Nanobody edits against a bacterial immunity protein 35 domain

The target was a bacterial protein annotated as containing an immunity protein 35 domain, and the sequence used may be just one domain of it. The binder was a 113-residue nanobody (VHH). Every structure and every statement about binding here came from computation, with nothing measured by experiment.

Target sequence: MSDCEKQLRDMCKQYAKEARAGDMRFYPLNYGDEEDHYEAYSIRYIIDGSGKYLGAKLMIAGGGPNVWVDTFEGEIQGFWGSDKCSFPIYDYEYIDDYWEEMYKCLS

Starting nanobody: DVQLQASGGGSVQAGGSLRLSCVASQNVSSFTRLGWYRQVPGSQRERVALIKYDVTAYAGSVEGRFTISRDNAKNSIYLQMNNLKPEDSAVYYCRATLSGPYWGQGTQVTVSS

Structure prediction before any mutation:
């Protein structure tokens, strides 16, 4: 395993651990503490043919390795060049619920 | 309050089939998510299959072998498990989400080589 591949896997494993703990929130935890939330640098919605929300893909790290949250598959997905990995998020629904509400706000 | 009753577990030889059932105390069409999870001792529960609205998803380890379905008339969720392997041995739990998640009591599946 290359140093880059190991770094990618370690990074994604940590994100998955945080997501499983319920710590991957995309809104402020407190009124004035916006540093305690995640930012999505790219947001892609997964919808069916009638426009109904099924999930979202959210880029949470970019610039070198790219790390995505996929709320339909329920996993963290990492990409760095030709290297890739995934780690499941067992209790992902709070992320999916948040982005479903964000999707509904577009209309 | 929603209650889920899981059943259909048992012992089977590798390569065999089982069908799990989960009966809900209210209309299953009202839930946003219906699913099956499994747990071996010492591990966290893992998602095996999901229905979100009318779309299904499966864990890679069971794709092509397991099929989740529902029967709204019977308020039931099913997991058809084919070509079972010893690695599939676990307690299986149904899960449904409305305002919050609800879990079945679990049903044991044991696959012998």
């Amino acid at each position: 395993m290359s140093d880059c591949e190991k770094q990618l896997r370690d990074m994604c494993k940590q994100y998955a651990k945080e997501a499983r703990a319920g710590d991957m929130r995309f809104y402020p935890l407190n009124y004035g503490d916006e540093e305690d939330h995640y930012e999505a640098y790219s947001i892609r919605y997964i919808i069916d043919g009638s426009g109904k929300y099924l999930g979202a893909k959210l880029m949470i790290a970019g610039g070198g390795p790219n790390v995505w949250v996929d709320t339909f598959e329920g996993e963290i997905q990492g990409f760095w060049g030709s290297d890739k990995c995934s780690f499941p998020i067992y209790d992902y629904e709070y992320i999916d619920d948040y982005w479903e509400e964000m999707y509904k706000c577009l209309s | 309050d929603v209650q889920l009753q899981a059943s259909g577990g048992g012992s089977v030889q590798a390569g065999g089939s089982l069908r799990l059932s989960c009966v809900a105390s209210q209309n299953v069409s009202s839930f946003t998510r219906l699913g099956w999870y499994r747990q071996v001792p010492g591990s966290q529960r893992e998602r095996v299959a999901l229905i979100k609205y009318d779309v299904t998803a499966y864990a890679g380890s069971v794709e092509g072998r397991f099929t989740i379905s529902r029967d709204n008339a019977k308020n039931s969720i099913y997991l058809q498990m084919n070509n079972l392997k010893p690695e599939d041995s676990a307690v299986y739990y149904c899960r449904a989400t409305l305002s919050g998640p609800y879990w079945g009591q679990g049903t044991q599946v044991t696959v012998s080589s």

Residues are numbered sequentially along each chain, not by an antibody scheme. The site on the target combined an acidic helical stretch (Glu93, Asp96, Asp97 and Glu100) with a hydrophobic patch at Leu54 and Phe72, bordered by loop residues including Lys52, Glu73, Tyr90 and Asp91.

In the starting model, binder Arg33, Lys52 and Arg95 formed salt bridges with the acidic residues, while Val55 and Ala57 in CDR2 rested on the hydrophobic patch. Framework residues Tyr37, Gln44 and Arg47 also reached the target. Each mutant was compared with the parent, meaning the best design up to that point.

1. R95D was predicted to destabilize the complex. In the parent, this CDR3 arginine formed salt bridges with target Asp91 and Glu93, whereas the mutant could not be placed reliably on the target. Aspartate probably replaced attraction with repulsion between like charges. The edit was dropped.

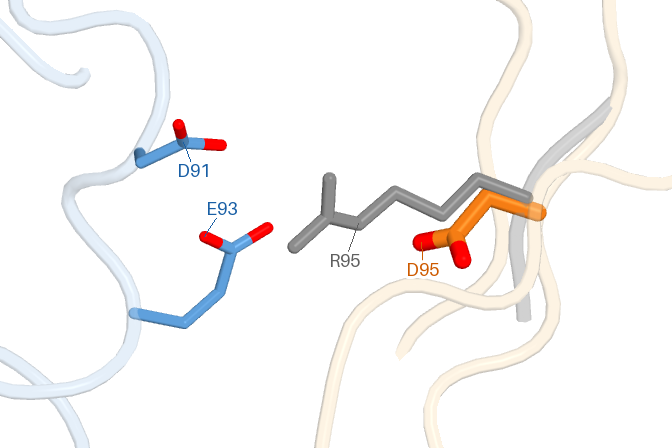
R95D near target Asp91 and Glu93, with mutant and parent superposed; in all close-ups the old side chain is gray, the new one orange and target residues blue. Here and below, any dashes link polar atoms that lie close in one sampled model; only those that persist from model to model count as bonds in the text.

2. With L50Y, computed binding went down. Binder Leu50 in CDR2 had only grazed target Phe72 and Tyr92, and the tyrosine mutant had no dependable binding mode. A ring tipped with a polar hydroxyl may have fitted poorly against these aromatic residues. The parent stayed.

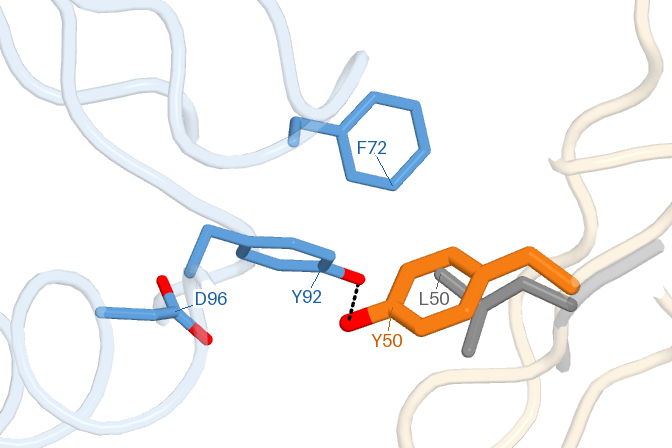
L50Y with target Phe72, Tyr92 and Asp96.

3. The mutant with R33K and Y53R was predicted to bind more weakly. Binder Arg33 in CDR1 had lain against target Glu93 and paired with Asp96 and Asp97. Binder Tyr53 in CDR2 had rested on target Lys52 and hydrogen-bonded to Glu100. The mutant's placement was uncertain despite its added positive charge, suggesting that side-chain shape mattered too. Neither edit could be blamed alone, and neither was kept.

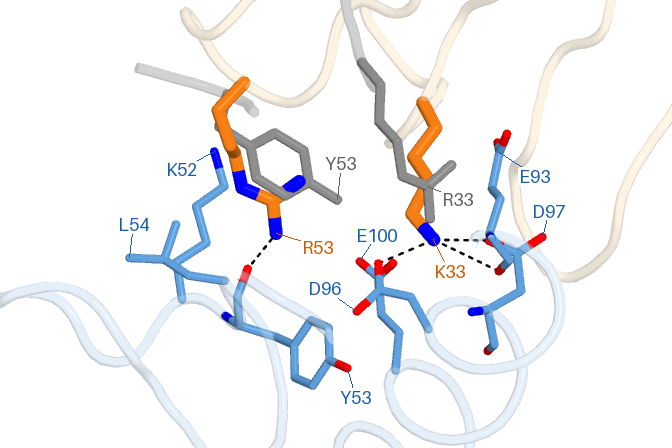
R33K and Y53R with target Lys52, Glu93, Asp96, Asp97 and Glu100.

4. R33E with Y53L also lowered computed binding. The same contacts were at stake, and again no trustworthy complex emerged. Glutamate at binder position 33 would face the target's aspartates, and leucine at 53 could not hydrogen-bond to target Glu100. Either could have been responsible, and both were discarded.

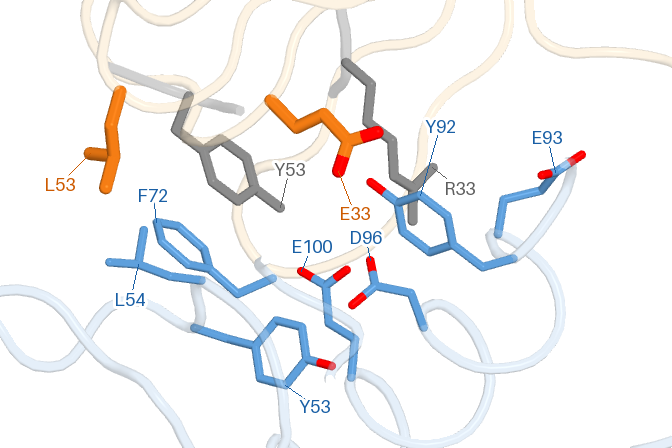
R33E and Y53L with target Leu54, Glu93, Asp96 and Glu100.

5. Together, L34M and G100N were predicted to destabilize the complex. Neither binder Leu34 in CDR1 nor Gly100 in CDR3 had touched the target consistently, so the contacts did not explain why the mutant lacked a reliable pose. An effect on the nanobody's core or loop shape was possible. The parent was retained.

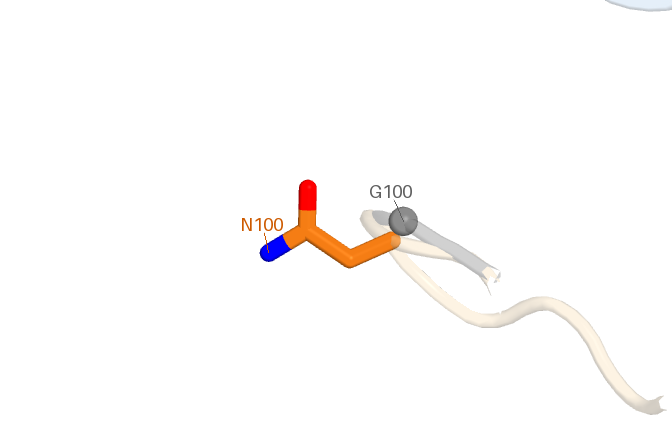
G100N, with mutant and parent superposed and no target residue near enough to draw.

6. T56Y left computed binding about the same. Neither threonine nor tyrosine at this CDR2 position made lasting contact with the target, although binder Lys52 stopped leaning on target Leu54. The position appeared to have room for a large side chain but no use for it. The edit was not adopted.

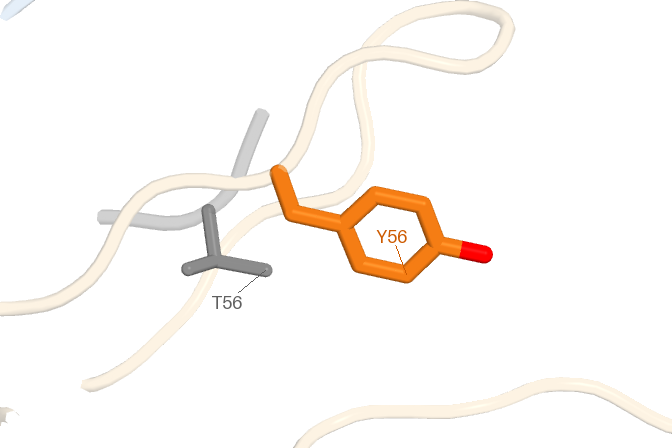
T56Y, with no target residue near enough to draw.

7. The K52N and T56V mutant was predicted to bind more weakly. Binder Lys52 in CDR2 had lain against target Leu54 and formed salt bridges with Asp96 and Glu100, while Thr56 had no steady partner. The mutant did not dock convincingly. Short, neutral asparagine was the likelier cause, since position 56 had tolerated tyrosine, but neither edit was tested alone. Both were dropped.

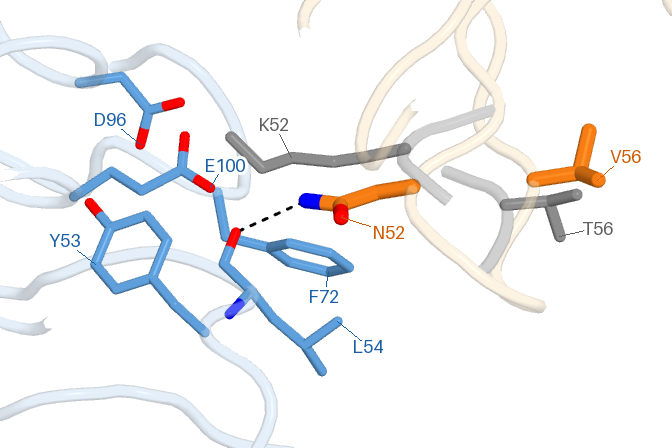
K52N and T56V with target Leu54, Phe72, Asp96 and Glu100.

8. Computed binding fell with L34I and A57S. Binder Ala57 had sat against target Phe72, Leu34 had no regular contact, and the mutant's position on the target was poorly defined. Serine may have been too polar for the phenyl ring, or branched isoleucine may have disturbed the nanobody's core. The parent was unchanged.

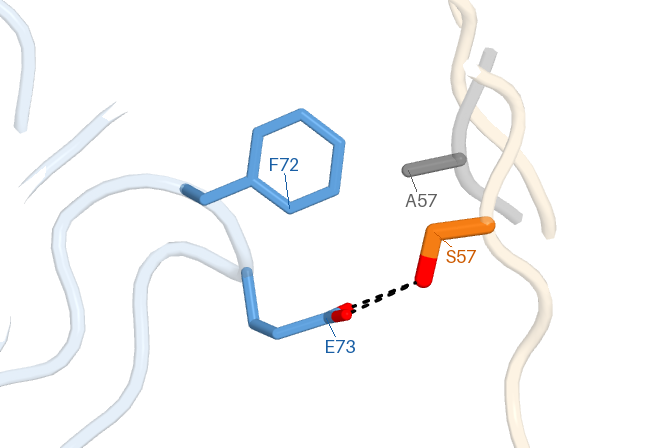
A57S with target Phe72 and Glu73.

9. T97S and S99H together were predicted to stabilize the complex. Neither CDR3 position had engaged the target steadily before. Now binder Ser97 nestled against target Glu93 and hydrogen-bonded to it, and His99 hydrogen-bonded to target Asp97. Elsewhere, binder Gln44 met target Pro88, the backbone of binder Arg45 bonded to target Tyr90, and binder Leu50 settled onto Phe72. In exchange, binder Arg47 lost its hydrogen bonds to target Tyr92 and the Phe72 backbone, and binder Arg95 lost its salt bridge to Asp91. New donors facing the acidic helix plausibly drove the gain, though the credit could not be divided. This mutant became the parent.

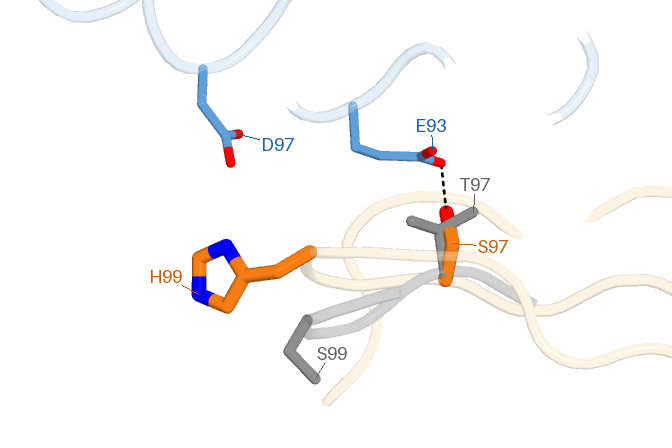
T97S and S99H with target Glu93 and Asp97, mutant and parent superposed.

10. R95G with G100L was predicted to destabilize the complex severely. In the new parent, binder Arg95 paired with target Glu93 and hydrogen-bonded to the Tyr90 backbone, while binder Gly100 merely brushed Asp91 and Glu93. No credible pose remained. Losing the arginine was a likely cause, in line with R95D, although a greasy leucine beside the acids may have contributed. Neither edit was kept.

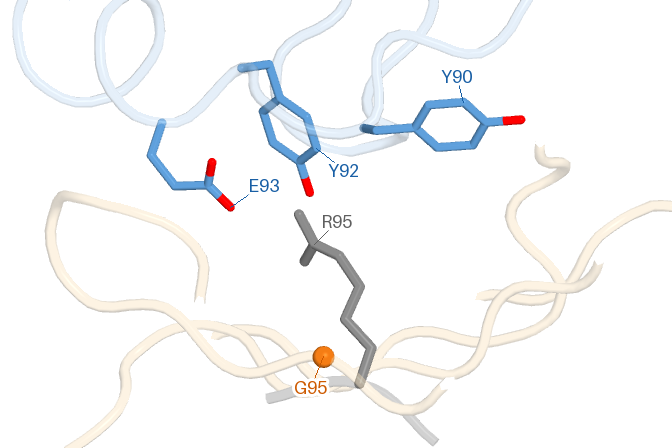
R95G with target Tyr90, Tyr92 and Glu93.

11. Combining L50Y and K52N sent computed binding sharply down. Binder Leu50 had rested on target Phe72. Binder Lys52 had lain across Leu54 and Phe72, bonded to the Leu54 backbone and paired with Asp96. The mutant could not be positioned with confidence. Both edits had appeared in unfavorable mutants before, and together they presumably disrupted the CDR2 hold on the hydrophobic patch. The parent stayed.

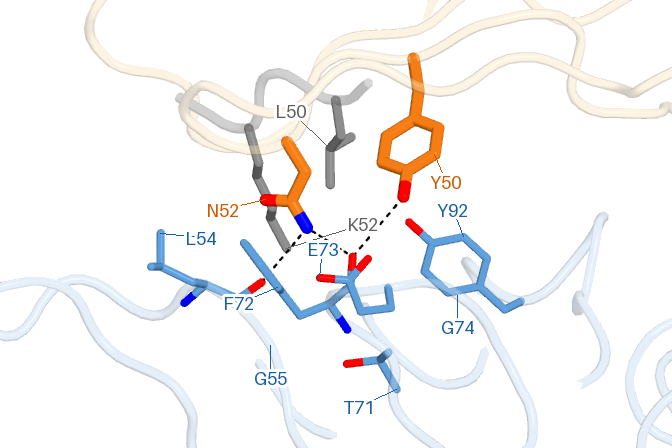
L50Y and K52N with target Leu54, Phe72, Glu73 and Tyr92.

12. The S97I mutant was predicted to bind far more weakly. Binder Ser97 had fitted closely against target Glu93 and donated a hydrogen bond, whereas the isoleucine version had no reliable pose. A bulky, branched hydrocarbon probably crowded the carboxylate while offering it no partner. Serine was retained.

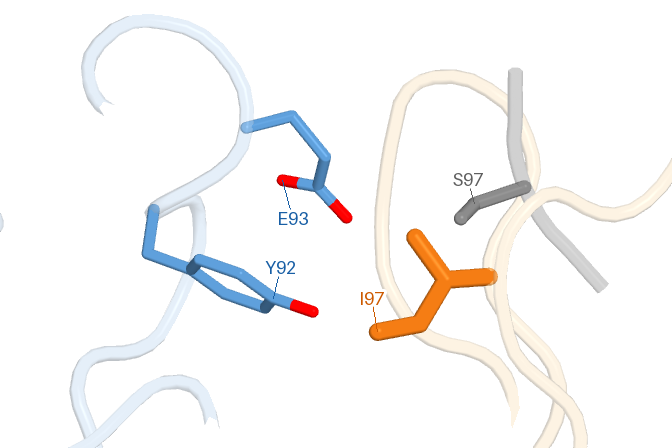
S97I with target Tyr92 and Glu93.

13. Y53F caused a large drop in computed binding. Binder Tyr53 lay against target Lys52 in this parent, and removing just its hydroxyl left the complex ill defined. The parent's contacts did not fully explain this. The hydroxyl had bonded to target Glu100 in the starting model, so it may still have helped to orient CDR2. The edit was dropped.

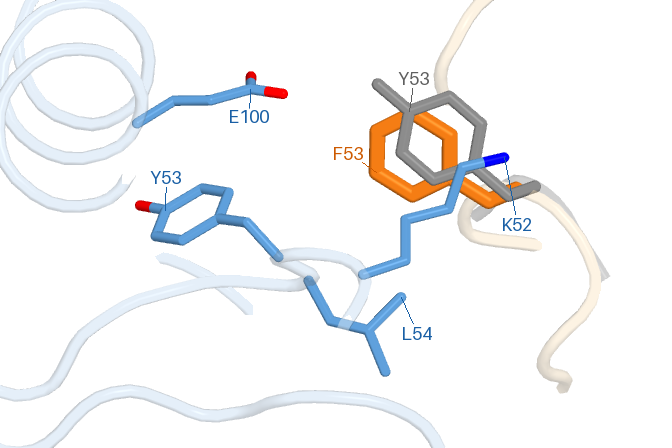
Y53F with target Lys52, Tyr53, Leu54 and Glu100, mutant and parent superposed.

14. L98I and G100N were predicted to stabilize the complex greatly. Direct contacts explained little: binder Leu98 had skimmed target Glu93, Ile98 skimmed Glu93 and Asp97, and Asn100 gave up the glycine's faint contacts with Asp91 and Glu93. Neighboring binder Pro101, however, now pressed against Glu93, which suggested a better-seated CDR3. G100N had been part of an unfavorable pair in mutant 5, so its effect may have depended on context, and neither edit could be credited alone. Both were carried forward in the new parent.

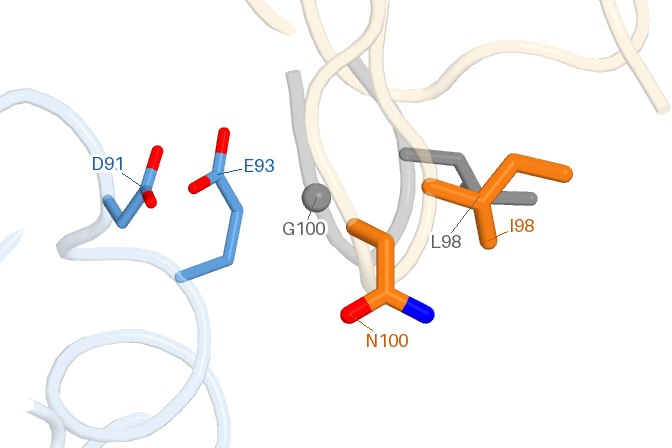
L98I and G100N with target Asp91 and Glu93.

15. With L50F, computed binding went up. Like the leucine before it, binder Phe50 lay against target Phe72, but an aromatic ring probably offered a broader nonpolar surface. The contrast with L50Y pointed to tyrosine's hydroxyl as the problem, although those mutants had different parents. This mutant became the parent.

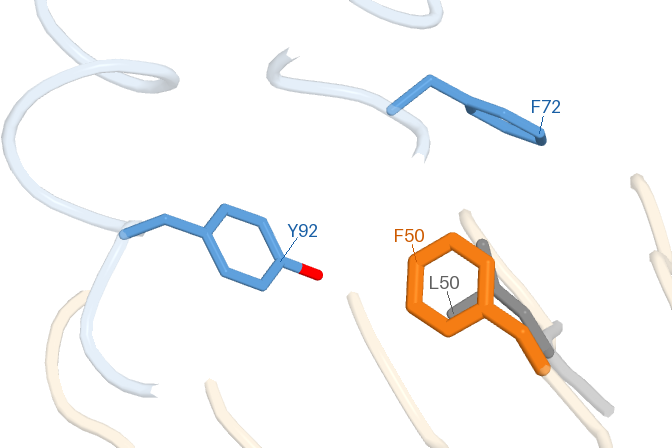
L50F with target Phe72 and Tyr92.

16. The A57Y mutant was predicted to bind more weakly. Binder Tyr57 touched target Phe72 as alanine had, so the contacts gave no clear reason. With binder Phe50 already on that ring, another large side chain may have fitted awkwardly. Serine here had also been part of an unfavorable mutant, consistent with a preference for something small and nonpolar. Alanine stayed.

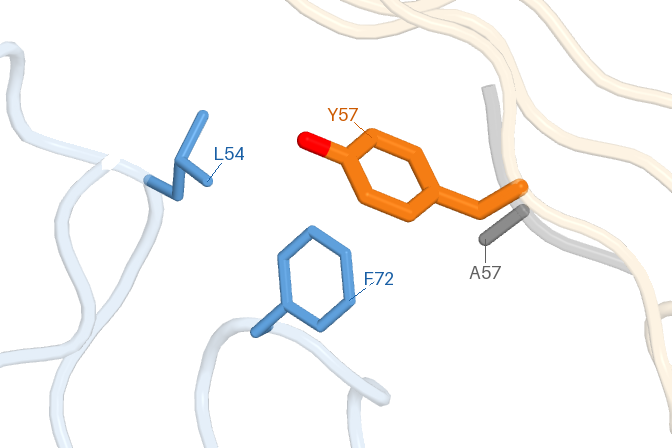
A57Y with target Leu54 and Phe72.

17. S97G was predicted to destabilize the complex strongly. Glycine removed the side chain with which binder Ser97 touched and hydrogen-bonded to target Glu93, and no dependable pose was found. Since isoleucine had also fared badly and threonine had made no steady contact, the position seemed to need a compact hydroxyl group. The parent was kept.

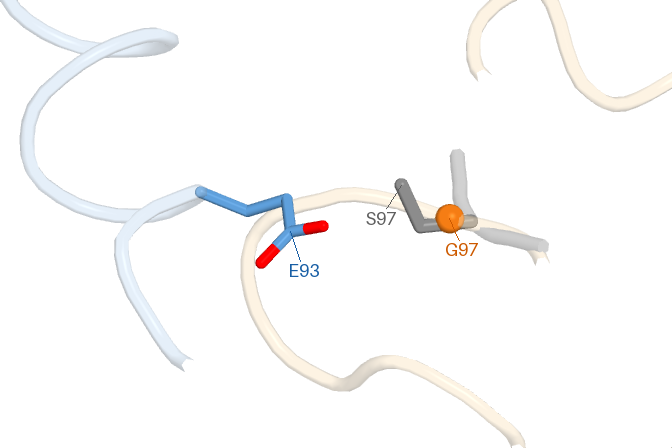
S97G with target Glu93, mutant and parent superposed.

18. Computed binding fell steeply with F50L and R95F. The first edit undid the aromatic contact with target Phe72, and the second removed the bonds from binder Arg95 to target Glu93 and the Tyr90 backbone. The mutant's placement was unreliable. Earlier parents had docked with leucine at position 50, so losing the arginine was probably the greater harm. Both edits were discarded.

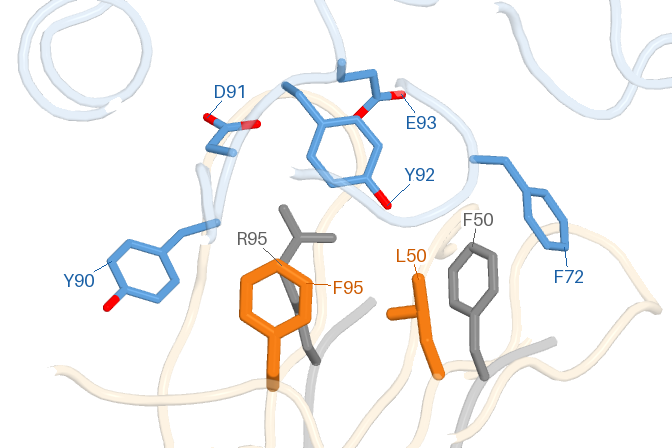
F50L and R95F with target Phe72, Tyr90, Asp91 and Glu93.

19. I98K made little difference to computed binding. Lysine at this CDR3 position only skimmed target Glu93 and Asp97, as isoleucine had, and binder Pro101 lost its contact with target Asp91. The added charge formed no salt bridge, which may be why it brought no benefit. The edit was not adopted.

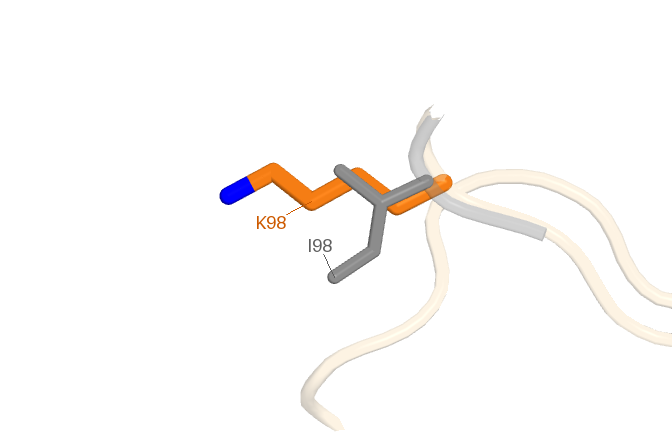
I98K, with no target residue near enough to draw.

The best design overall was mutant 15, which carried L50F, T97S, L98I, S99H and G100N. It was predicted to bind far more tightly than the starting nanobody, and its interface was modelled with confidence.

Final nanobody: DVQLQASGGGSVQAGGSLRLSCVASQNVSSFTRLGWYRQVPGSQRERVAFIKYDVTAYAGSVEGRFTISRDNAKNSIYLQMNNLKPEDSAVYYCRASIHNPYWGQGTQVTVSS

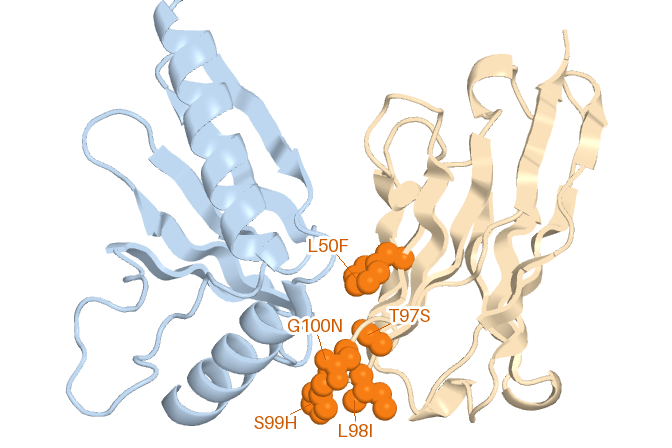
The whole final complex, with the target pale blue, the binder pale orange and side chains that differ from the start shown as orange spheres.

The predictions favored a binder that met the target's acidic helix with well-placed positive charges and hydrogen-bond donors. In the final model, binder Arg95 paired with target Glu93, Arg33 with Asp96 and Asp97, and Lys52 with Asp96. Every mutant that replaced one of these had lower computed binding, though Arg33 and Lys52 were changed only alongside other edits. Binder Ser97 supplied a small hydroxyl to target Glu93, His99 a donor to Asp97, and Tyr53 a hydroxyl to Glu100.

At the target's Leu54 and Phe72 patch, the predictions favored nonpolar binder residues, with phenylalanine at 50 and a small alanine at 57, beside the untested Val55. Binder Ile98 and Asn100 were favored as a pair, perhaps for shaping CDR3. Framework Gln44, Arg45 and Arg47 extended the modelled interface to target Arg20, Pro88, Tyr90 and Glu73, but were never edited.

The predictions argued against acidic binder residues facing the helix, removing the hydroxyl at position 53 or 97, and tyrosine at 50 or 57. Extra bulk at 56 and extra charge at 98, where the binder made little or no contact, brought no computed gain.